The site on this target, a putative transcriptional regulator from Bacillales, poses a problem of mixed chemistry. Aliphatic side chains from helices and strands lie beside charged groups and polar loops, so a minibinder has to cover a greasy surface without stranding polar atoms away from water.

Target sequence: MRVVKNNLRVLMAKHKMDIQDVHEKTGLSRTTISKLYHEESQKLGIDTIAKLCDLFECQIQDLLYLEEADEQ

Starting binder: SMSLPALVSEFARRNRDQLEIIYLIHLEFRKEEIEAGEIEEEGEGEEGRYKHFRAFTQLLLRQEVKRTGKFPPDELRAIANMVIRAFLPLMQ

Modelled complex:
């Protein structure tokens, strides 16, 4: 099966932003950002995806990707 | 191509990777709702079955309107349905 993963840590490092910076620039709650950063389970809201893509000026596939959950 | 159906088809092909990602995200939302008993796996119309996929597709279309201006911005929900119909045959 496949699972959705995110590149938030990578994008933040490229832009030299911490969680507070992302909170301030997007208005997303620190909890939402922290859960994505630490890859904790949560639903991916459309508004969250849109704001992050706008912040990092990237496409959805730059922020999110699919990973095979190997079941061998 | 300048017709709306042609623009939709081109958009679906050009954005296939992004559409595949948001399609799989929508399936996860749907699976969670079915497991939680919020909806039934069957008995939904097209409107209910693709609600999350349509919403994510509208996100992509808003970005396209900003980039090109080609789609009417006040009809993006209807255009998203057209995109979904063009995209689903591209999946395997």
């Amino acid at each position: 099966m496949r699972v959705v993963k995110n590149n938030l840590r990578v994008l933040m490092a490229k832009h030299k932003m911490d969680i507070q910076d992302v909170h301030e620039k997007t208005g997303l709650s620190r909890t939402t950002i922290s859960k994505l950063y630490h890859e904790e389970s949560q639903k991916l809201g459309i508004d969250t995806i849109a704001k992050l893509c706008d912040l990092f000026e990237c496409q959805i596939q730059d922020l999110l990707y699919l990973e095979e959950a190997d079941e061998q | 191509s300048m017709s709306l159906p042609a623009l939709v088809s081109e958009f679906a092909r050009r954005n296939r990777d992004q559409l595949e990602i948001i399609y799989l995200i929508h399936l996860e939302f749907r699976k969670e709702e079915i497991e939680a008993g919020e909806i039934e796996e069957e008995g939904e119309g097209e409107e209910g079955r693709y609600k999350h996929f349509r919403a994510f597709t509208q996100l992509l279309l808003r970005q396209e309107v900003k980039r090109t201006g080609k789609f009417p911005p006040d009809e993006l929900r209807a255009i998203a349905n057209m995109v979904i119909r063009a995209f689903l045959p591209l999946m395997q």

Every structure here is computed, and every verdict on binding is inferred from those structures, with nothing measured. Each mutant is made from the best design so far, called the reference, and compared with it.

## Mutant 1: F29I+L59F

The binder's Phe29, in helix 1, rests on target Lys43 and Leu44, while its Leu59, in helix 2, meets target Ile46, Ile49, Ala50 and Ile60. The model says F29I+L59F leaves the interface about as strong, and the start remains the reference.

The new Ile29 only grazes target Leu44, the new Phe59 misses target Ile49, and binder Glu32 loses its salt bridge to target Lys43. Both hydrophobic swaps may be tolerated, or their effects may cancel.

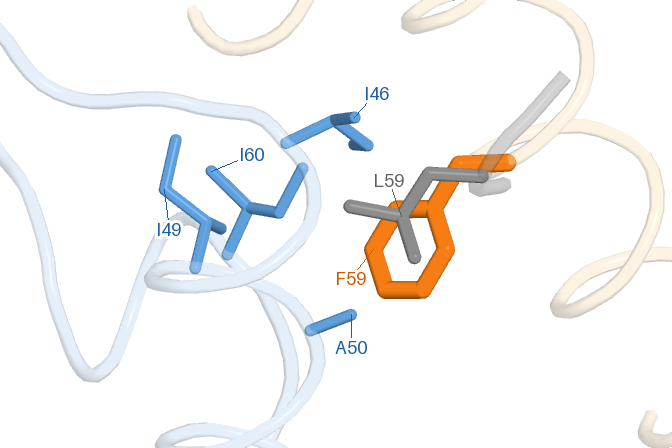
L59F is shown with the old side chain gray, the new one orange, and target Ile46, Ile49, Ala50 and Ile60 blue. In every panel, a dashed line is a polar contact in that particular model; the text counts only contacts that most of the models share.

## Mutant 2: Q63F

Gln63, in binder helix 2, brushes target Cys53. Set against the reference, Q63F is judged equivalent in predicted binding and is not kept.

The ring lies on target Cys58 and Gln59, and the pose shifts. Binder Ile25 gains target Leu64 and Leu66, but binder Phe29 and Glu32 let go of target Lys43, so gains plausibly offset losses.

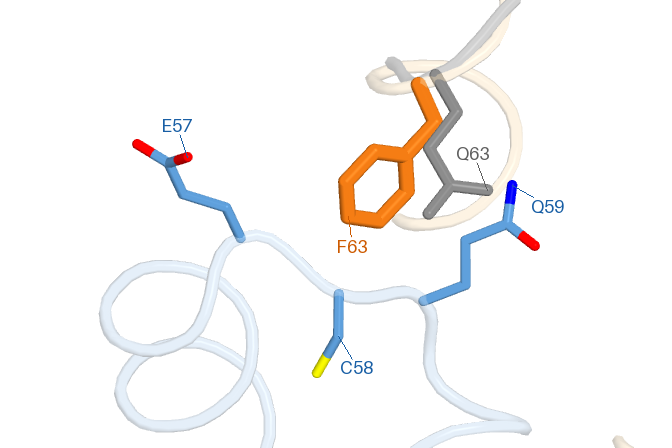
Q63F is shown beside target Glu57, Cys58 and Gln59, with the old binder laid onto the new pose.

## Mutant 3: I22L

Ile22, in binder helix 1, sits against target Ile60. Carrying I22L, the binder is expected to attach about as firmly, so the reference stands.

Leucine meets the same residue, as seems reasonable for an isomer of equal size and similar hydrophobicity.

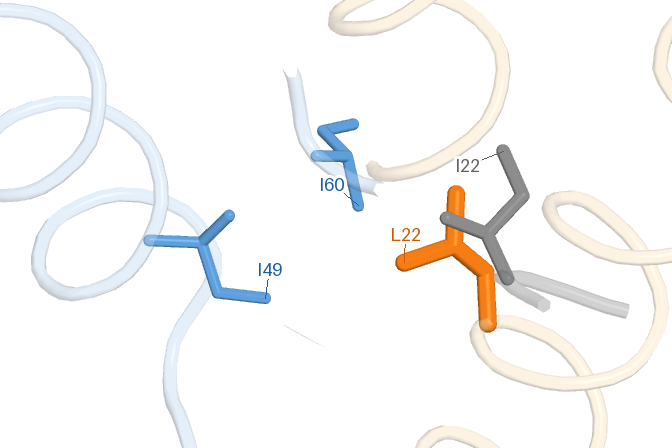
I22L is shown with target Ile49 and Ile60.

## Mutant 4: I21A+I22L

In binder helix 1, Ile21 contacts the target's strand residues Leu64 and Leu66, and its neighbor Ile22 contacts target Ile60. I21A+I22L is predicted to enhance affinity greatly and becomes the reference.

The new Ala21 keeps target Leu66, while the new Leu22 makes only light contact. Binder Asp17 gains a salt bridge to target Arg2, and binder Gln63 reaches target Gln59 and hydrogen-bonds to the backbone of target Ile60, although binder Gln18 loses its hydrogen bond to target Gln61. Since I22L alone is neutral, the gain probably comes from I21A, perhaps in concert with the leucine. A smaller side chain may let the helix settle better against the strands.

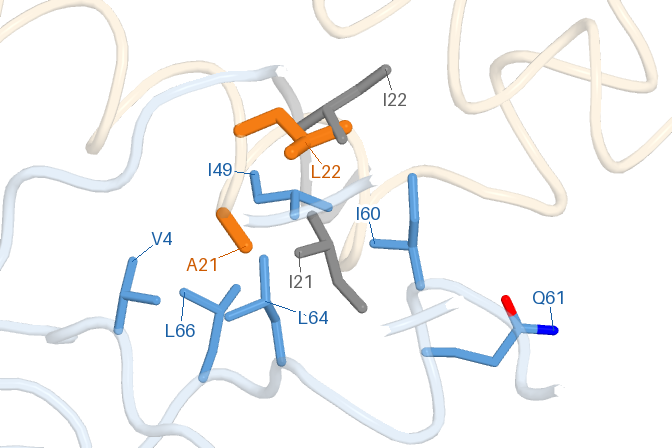
I21A+I22L is shown with target Val4, Ile49, Ile60, Gln61, Leu64 and Leu66.

## Mutant 5: L60W

The binder's Leu60, in helix 2, leans on the target's Ile60. L60W yields a binder predicted to grip far less firmly than the reference, and it is dropped.

Tryptophan lies on target Gln59 instead, the pose shifts, and binder Asp17 and Glu20 lose their salt bridges to target Arg2. Despite some new contacts along helix 1, the indole seems too large for the earlier seating.

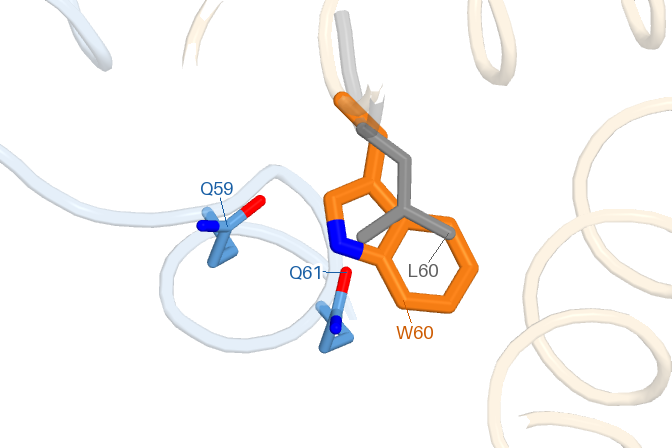
L60W is shown near target Gln59 and Gln61, with the old binder laid onto the new pose.

## Mutant 6: A55W+F56V

In helix 2, binder Ala55 grazes target Ile46, and binder Phe56 covers target Ile46 and Ile49. The model says A55W+F56V weakens the interface severely, so neither swap is retained.

The complex cannot be placed reliably, leaving no new contacts to read. Crowding at position 55 and loss of the ring at 56 are both possible causes.

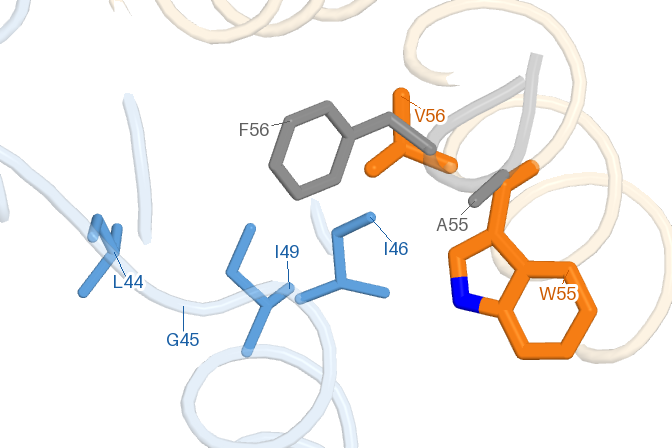
A55W+F56V is shown with target Leu44, Gly45, Ile46 and Ile49.

## Mutant 7: A55T+Q63V

Binder Ala55 lies at the edge of target Ile46, while binder Gln63 touches target Gln59 and Ile60 and hydrogen-bonds to the target backbone at Cys58 and Ile60. Predicted binding for A55T+Q63V is judged far worse, and the reference holds.

No dependable pose emerges. Valine cannot make glutamine's side-chain hydrogen bonds, and both new residues are β-branched, which helices tend to disfavor. The blame cannot be divided, and Q63F was tolerated in the start, where those bonds were absent.

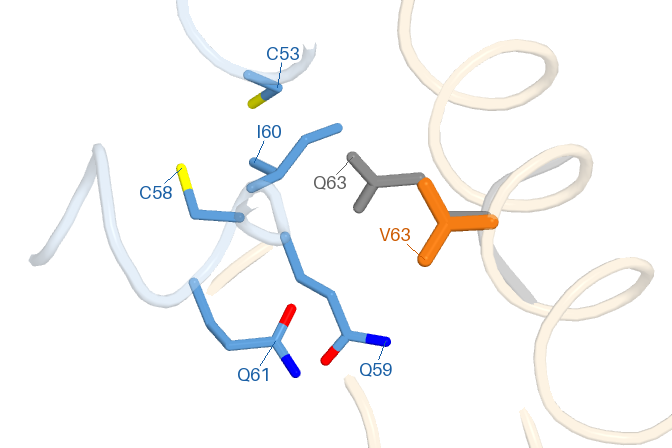
Q63V is shown near target Cys53, Cys58, Gln59, Ile60 and Gln61, with the mutant laid onto the earlier design's pose.

## Mutant 8: E28A+F56L

Glu28, in binder helix 1, touches target Gln42, and binder Phe56 spans target Ile46 and Ile49. With E28A+F56L, the binder is expected to attach much less firmly, and the pair is discarded.

The new Leu56 keeps only target Ile46, and the new Ala28 skims target Val4. The pose shifts, giving binder Glu38 a salt bridge to target Lys43 but breaking those to target Arg2. Reduced hydrophobic cover may contribute, though neither swap is tested alone.

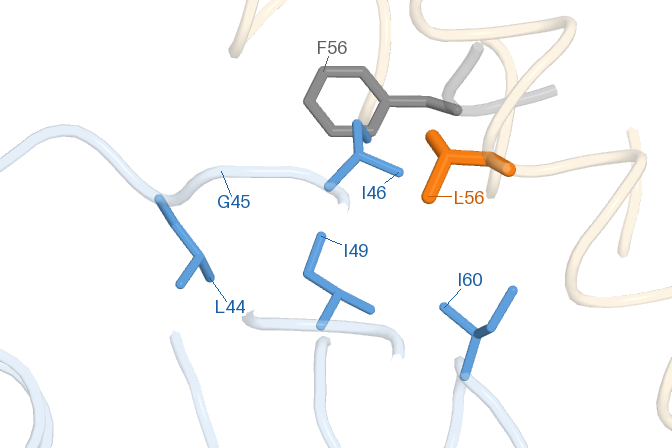
F56L is shown with target Leu44, Gly45, Ile46, Ile49 and Ile60.

## Mutant 9: F29Q+E32I

Binder Phe29 lies along the target loop of Lys43, Leu44 and Gly45, and binder Glu32, a helical turn away, pairs with that lysine. F29Q+E32I is computed to reduce affinity and is not carried forward.

Both new side chains touch target Lys43, but the salt bridge and the ring's wider coverage of the loop are gone. Either loss could account for the decline.

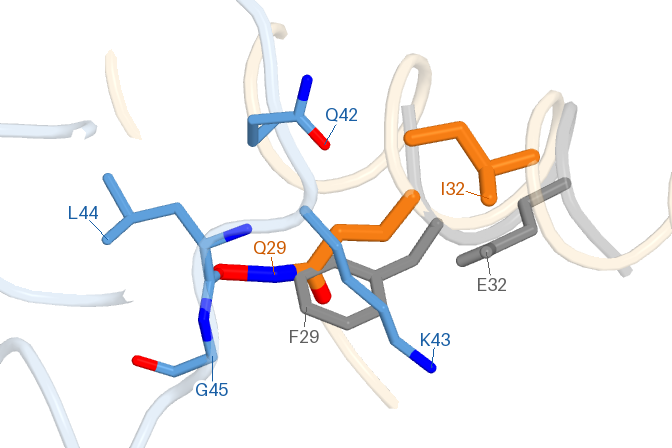
F29Q+E32I is shown with target Gln42, Lys43, Leu44 and Gly45.

## Mutant 10: E20Q

Glu20, in binder helix 1, forms a salt bridge with target Arg2 and rests on target Leu66. E20Q gives a binder with a weaker modelled grip, leaving the reference in place.

Glutamine finds no stable partner on the target. Because it is nearly the same shape as glutamate, the charge is probably what holds this side chain at the interface.

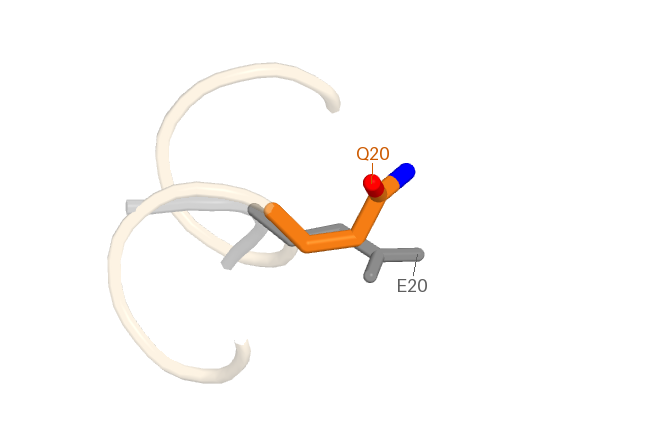
E20Q is shown with the old binder laid onto the new pose and no target residue close enough to draw.

## Mutant 11: Q18M

Gln18, in binder helix 1, contacts target Ile60 and Gln61. The model says Q18M strengthens the interface, and this mutant becomes the reference.

Methionine keeps those neighbors and adds target Leu64, while binder Gln63 gains a hydrogen bond to target Gln61. This partly greasy spot may be a poor home for an amide that no longer hydrogen-bonds to the target.

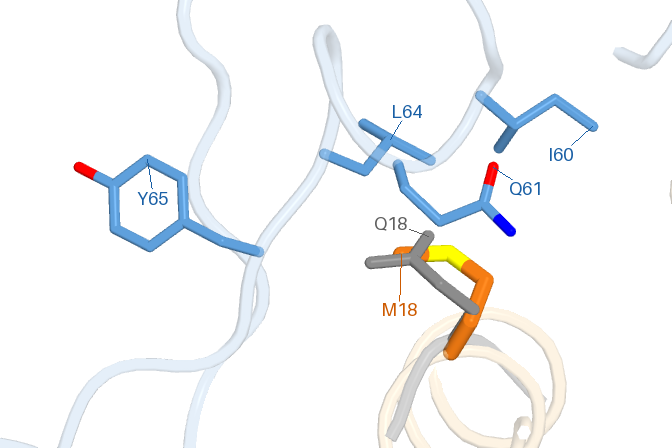
Q18M is shown with target Ile60, Gln61, Leu64 and Tyr65.

## Mutant 12: I25V

Ile25, in binder helix 1, sits against target Val4 and Leu44. Compared with the reference, I25V is judged worse in predicted binding and is set aside.

Valine touches the same residues, but binder Met18 loses target Ile60 and Leu64, while binder Phe56 gains target Gly45. Removing a methylene may loosen packing along helix 1.

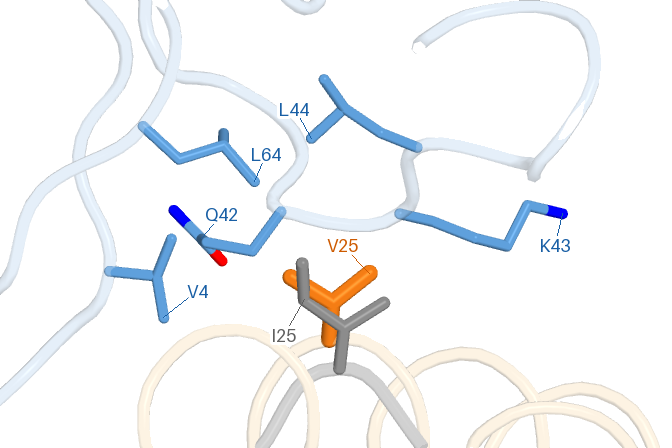
I25V is shown with target Val4, Gln42, Lys43, Leu44 and Leu64.

## Mutant 13: E32Q

Binder Glu32 lies against target Lys43 and forms a salt bridge with it. Carrying E32Q, the binder is expected to attach less firmly, so glutamate stays.

Glutamine still touches the lysine and hydrogen-bonds to it, which suggests that charge adds something here. Its value may depend on context, since mutants 1 and 2 lose the bridge at no net cost.

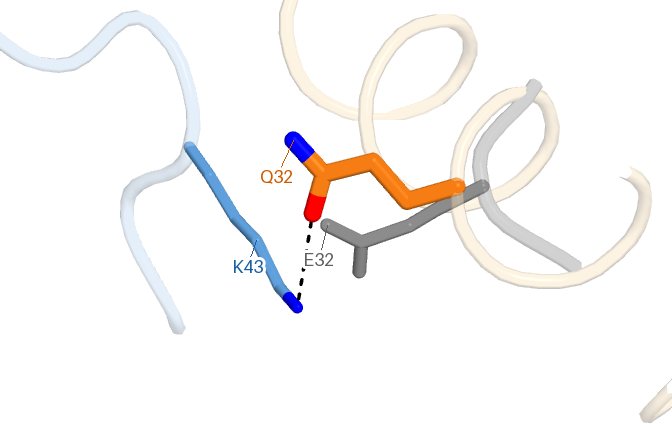
E32Q is shown with target Lys43.

## Mutant 14: E28K+F56W

Binder Glu28 now only skims target Gln42 and Lys43, while binder Phe56 remains on target Ile46 and Ile49. E28K+F56W is predicted to lower affinity and is not adopted.

The new lysine hydrogen-bonds to the backbone of target Gln42, and the tryptophan extends to target Leu44 and Gly45. However, binder Leu59 loses target Ile49, and binder Gln63 loses its bond to target Gln61. The larger ring may displace its neighbors, or positive charge may be unwelcome near target Lys43.

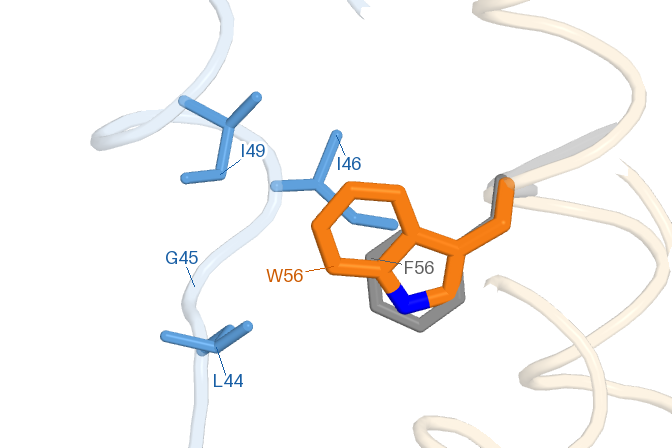
F56W is shown with target Leu44, Gly45, Ile46 and Ile49.

## Mutant 15: I25V+A55E

Binder Ile25 contacts target Val4 and Leu44, and binder Ala55 rests on target Ile46. I25V+A55E yields a binder computed to grip less firmly, and the reference is unchanged.

Valine keeps the same partners, while glutamate hardly reaches target Ile46. I25V is already unfavorable alone, so the effect of A55E remains unclear.

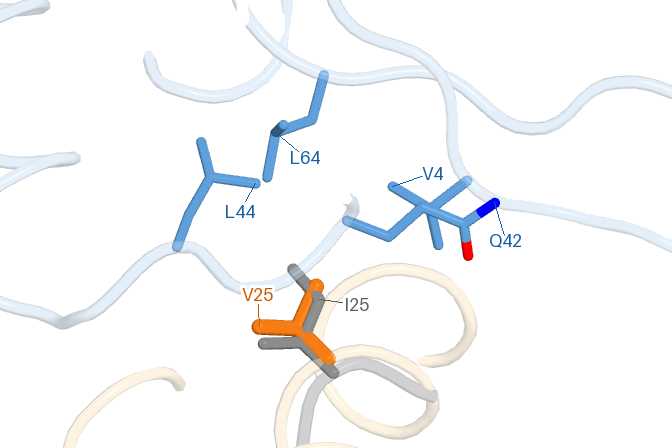
I25V is shown with target Val4, Gln42, Leu44 and Leu64.

## Mutant 16: L22W

Binder Leu22 makes only glancing contact with target Ile49 and Leu64. The model says L22W weakens the interface sharply, so leucine is retained.

Tryptophan presses on target Ile49, Ile60 and Leu64, but binder Phe56 loses target Ile49 and binder Gln63 loses its bond to target Gln61. The indole probably acts as a wedge, making its own contacts at the expense of helix 2.

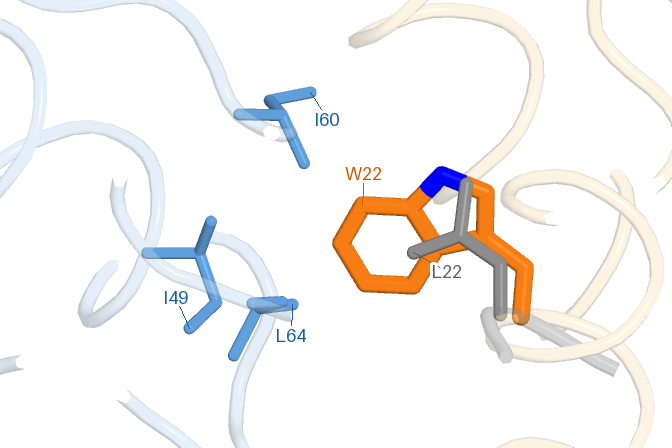
L22W is shown with target Ile49, Ile60 and Leu64.

## Mutant 17: M18T+E32D

Binder Met18 touches target Ile60, Gln61 and Leu64, and binder Glu32 pairs with target Lys43. Predicted binding for M18T+E32D is judged better, making it the reference.

Threonine keeps only target Ile60, and aspartate preserves the salt bridge. Binder Ala21 gains target Val4, while binder Gln63 loses its bond to target Gln61. Shorter side chains may let helix 1 sit closer, but the contacts do not clearly explain the gain or assign it to either swap.

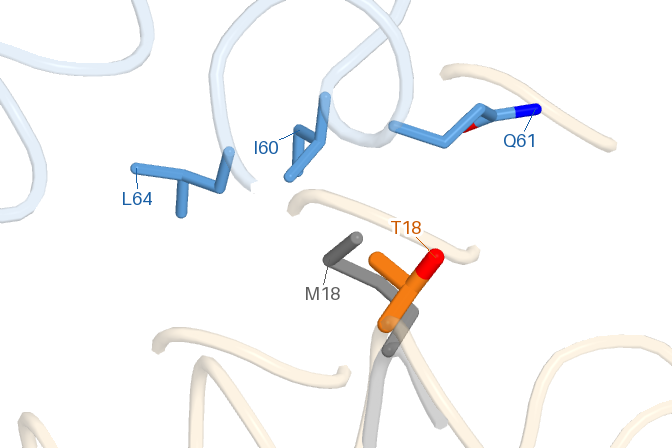
M18T is shown with target Ile60, Gln61 and Leu64.

## Mutant 18: L60K

The binder's Leu60 sits against the target's Ile60. With L60K, the binder is expected to attach far less firmly, and the swap is rejected.

No trustworthy pose is obtained. A likely cause is the cost of burying a charge against a hydrophobic side chain.

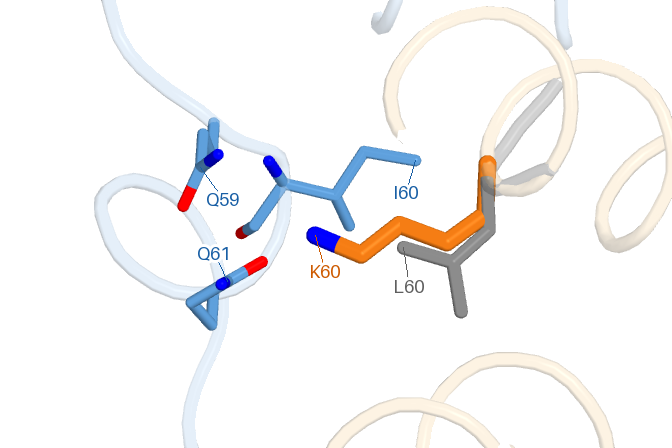
L60K is shown near target Gln59, Ile60 and Gln61, with the mutant laid onto the earlier design's pose.

## The resulting design

The best design overall is mutant 17, which differs from the start by Q18T+I21A+I22L+E32D. It is predicted to bind far better than the start, with a confidently modelled interface.

Final binder: SMSLPALVSEFARRNRDTLEALYLIHLEFRKDEIEAGEIEEEGEGEEGRYKHFRAFTQLLLRQEVKRTGKFPPDELRAIANMVIRAFLPLMQ

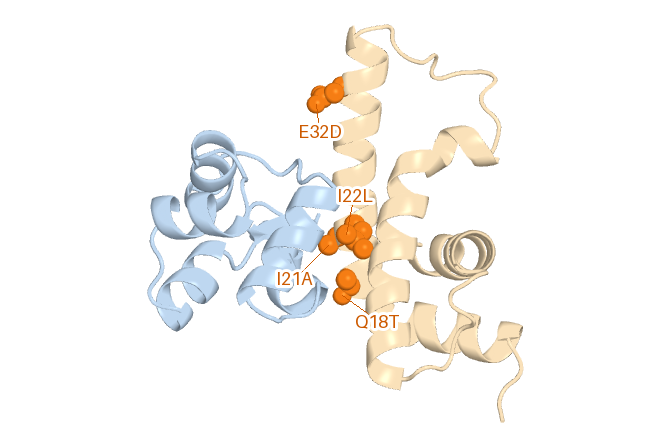
The whole final complex is shown with the target pale blue, the binder pale orange, and side chains that differ from the start as orange spheres.

## What the target wants

The predictions favor a hydrophobic center of closely matched size. On helix 2, binder Phe56, Leu59 and Leu60 together cover target Ile46, Ile49, Ala50 and Ile60. On helix 1, a small binder Ala21 faces target Val4 and Leu66, position 25 prefers isoleucine to valine, and binder Phe29 covers the target loop from Lys43 to Gly45. Binder position 22 suits leucine or, in the start, isoleucine. Position 18 does better with methionine than glutamine, and best with threonine when binder Asp32 accompanies it.

Around this center, the predictions favor complementary polar groups: binder Asp17 and Glu20 at target Arg2, an acid at binder position 32 for target Lys43, and binder Gln63 at the backbone of target Ile60.

They disfavor tryptophan at binder positions 22 and 60, lysine at 60, and neutralizing the acids at 20 or 32. Every replacement of binder Phe56 also fares worse, though always alongside another swap. Extra contact from a larger side chain is no assurance of better predicted binding when it costs the neighbors theirs.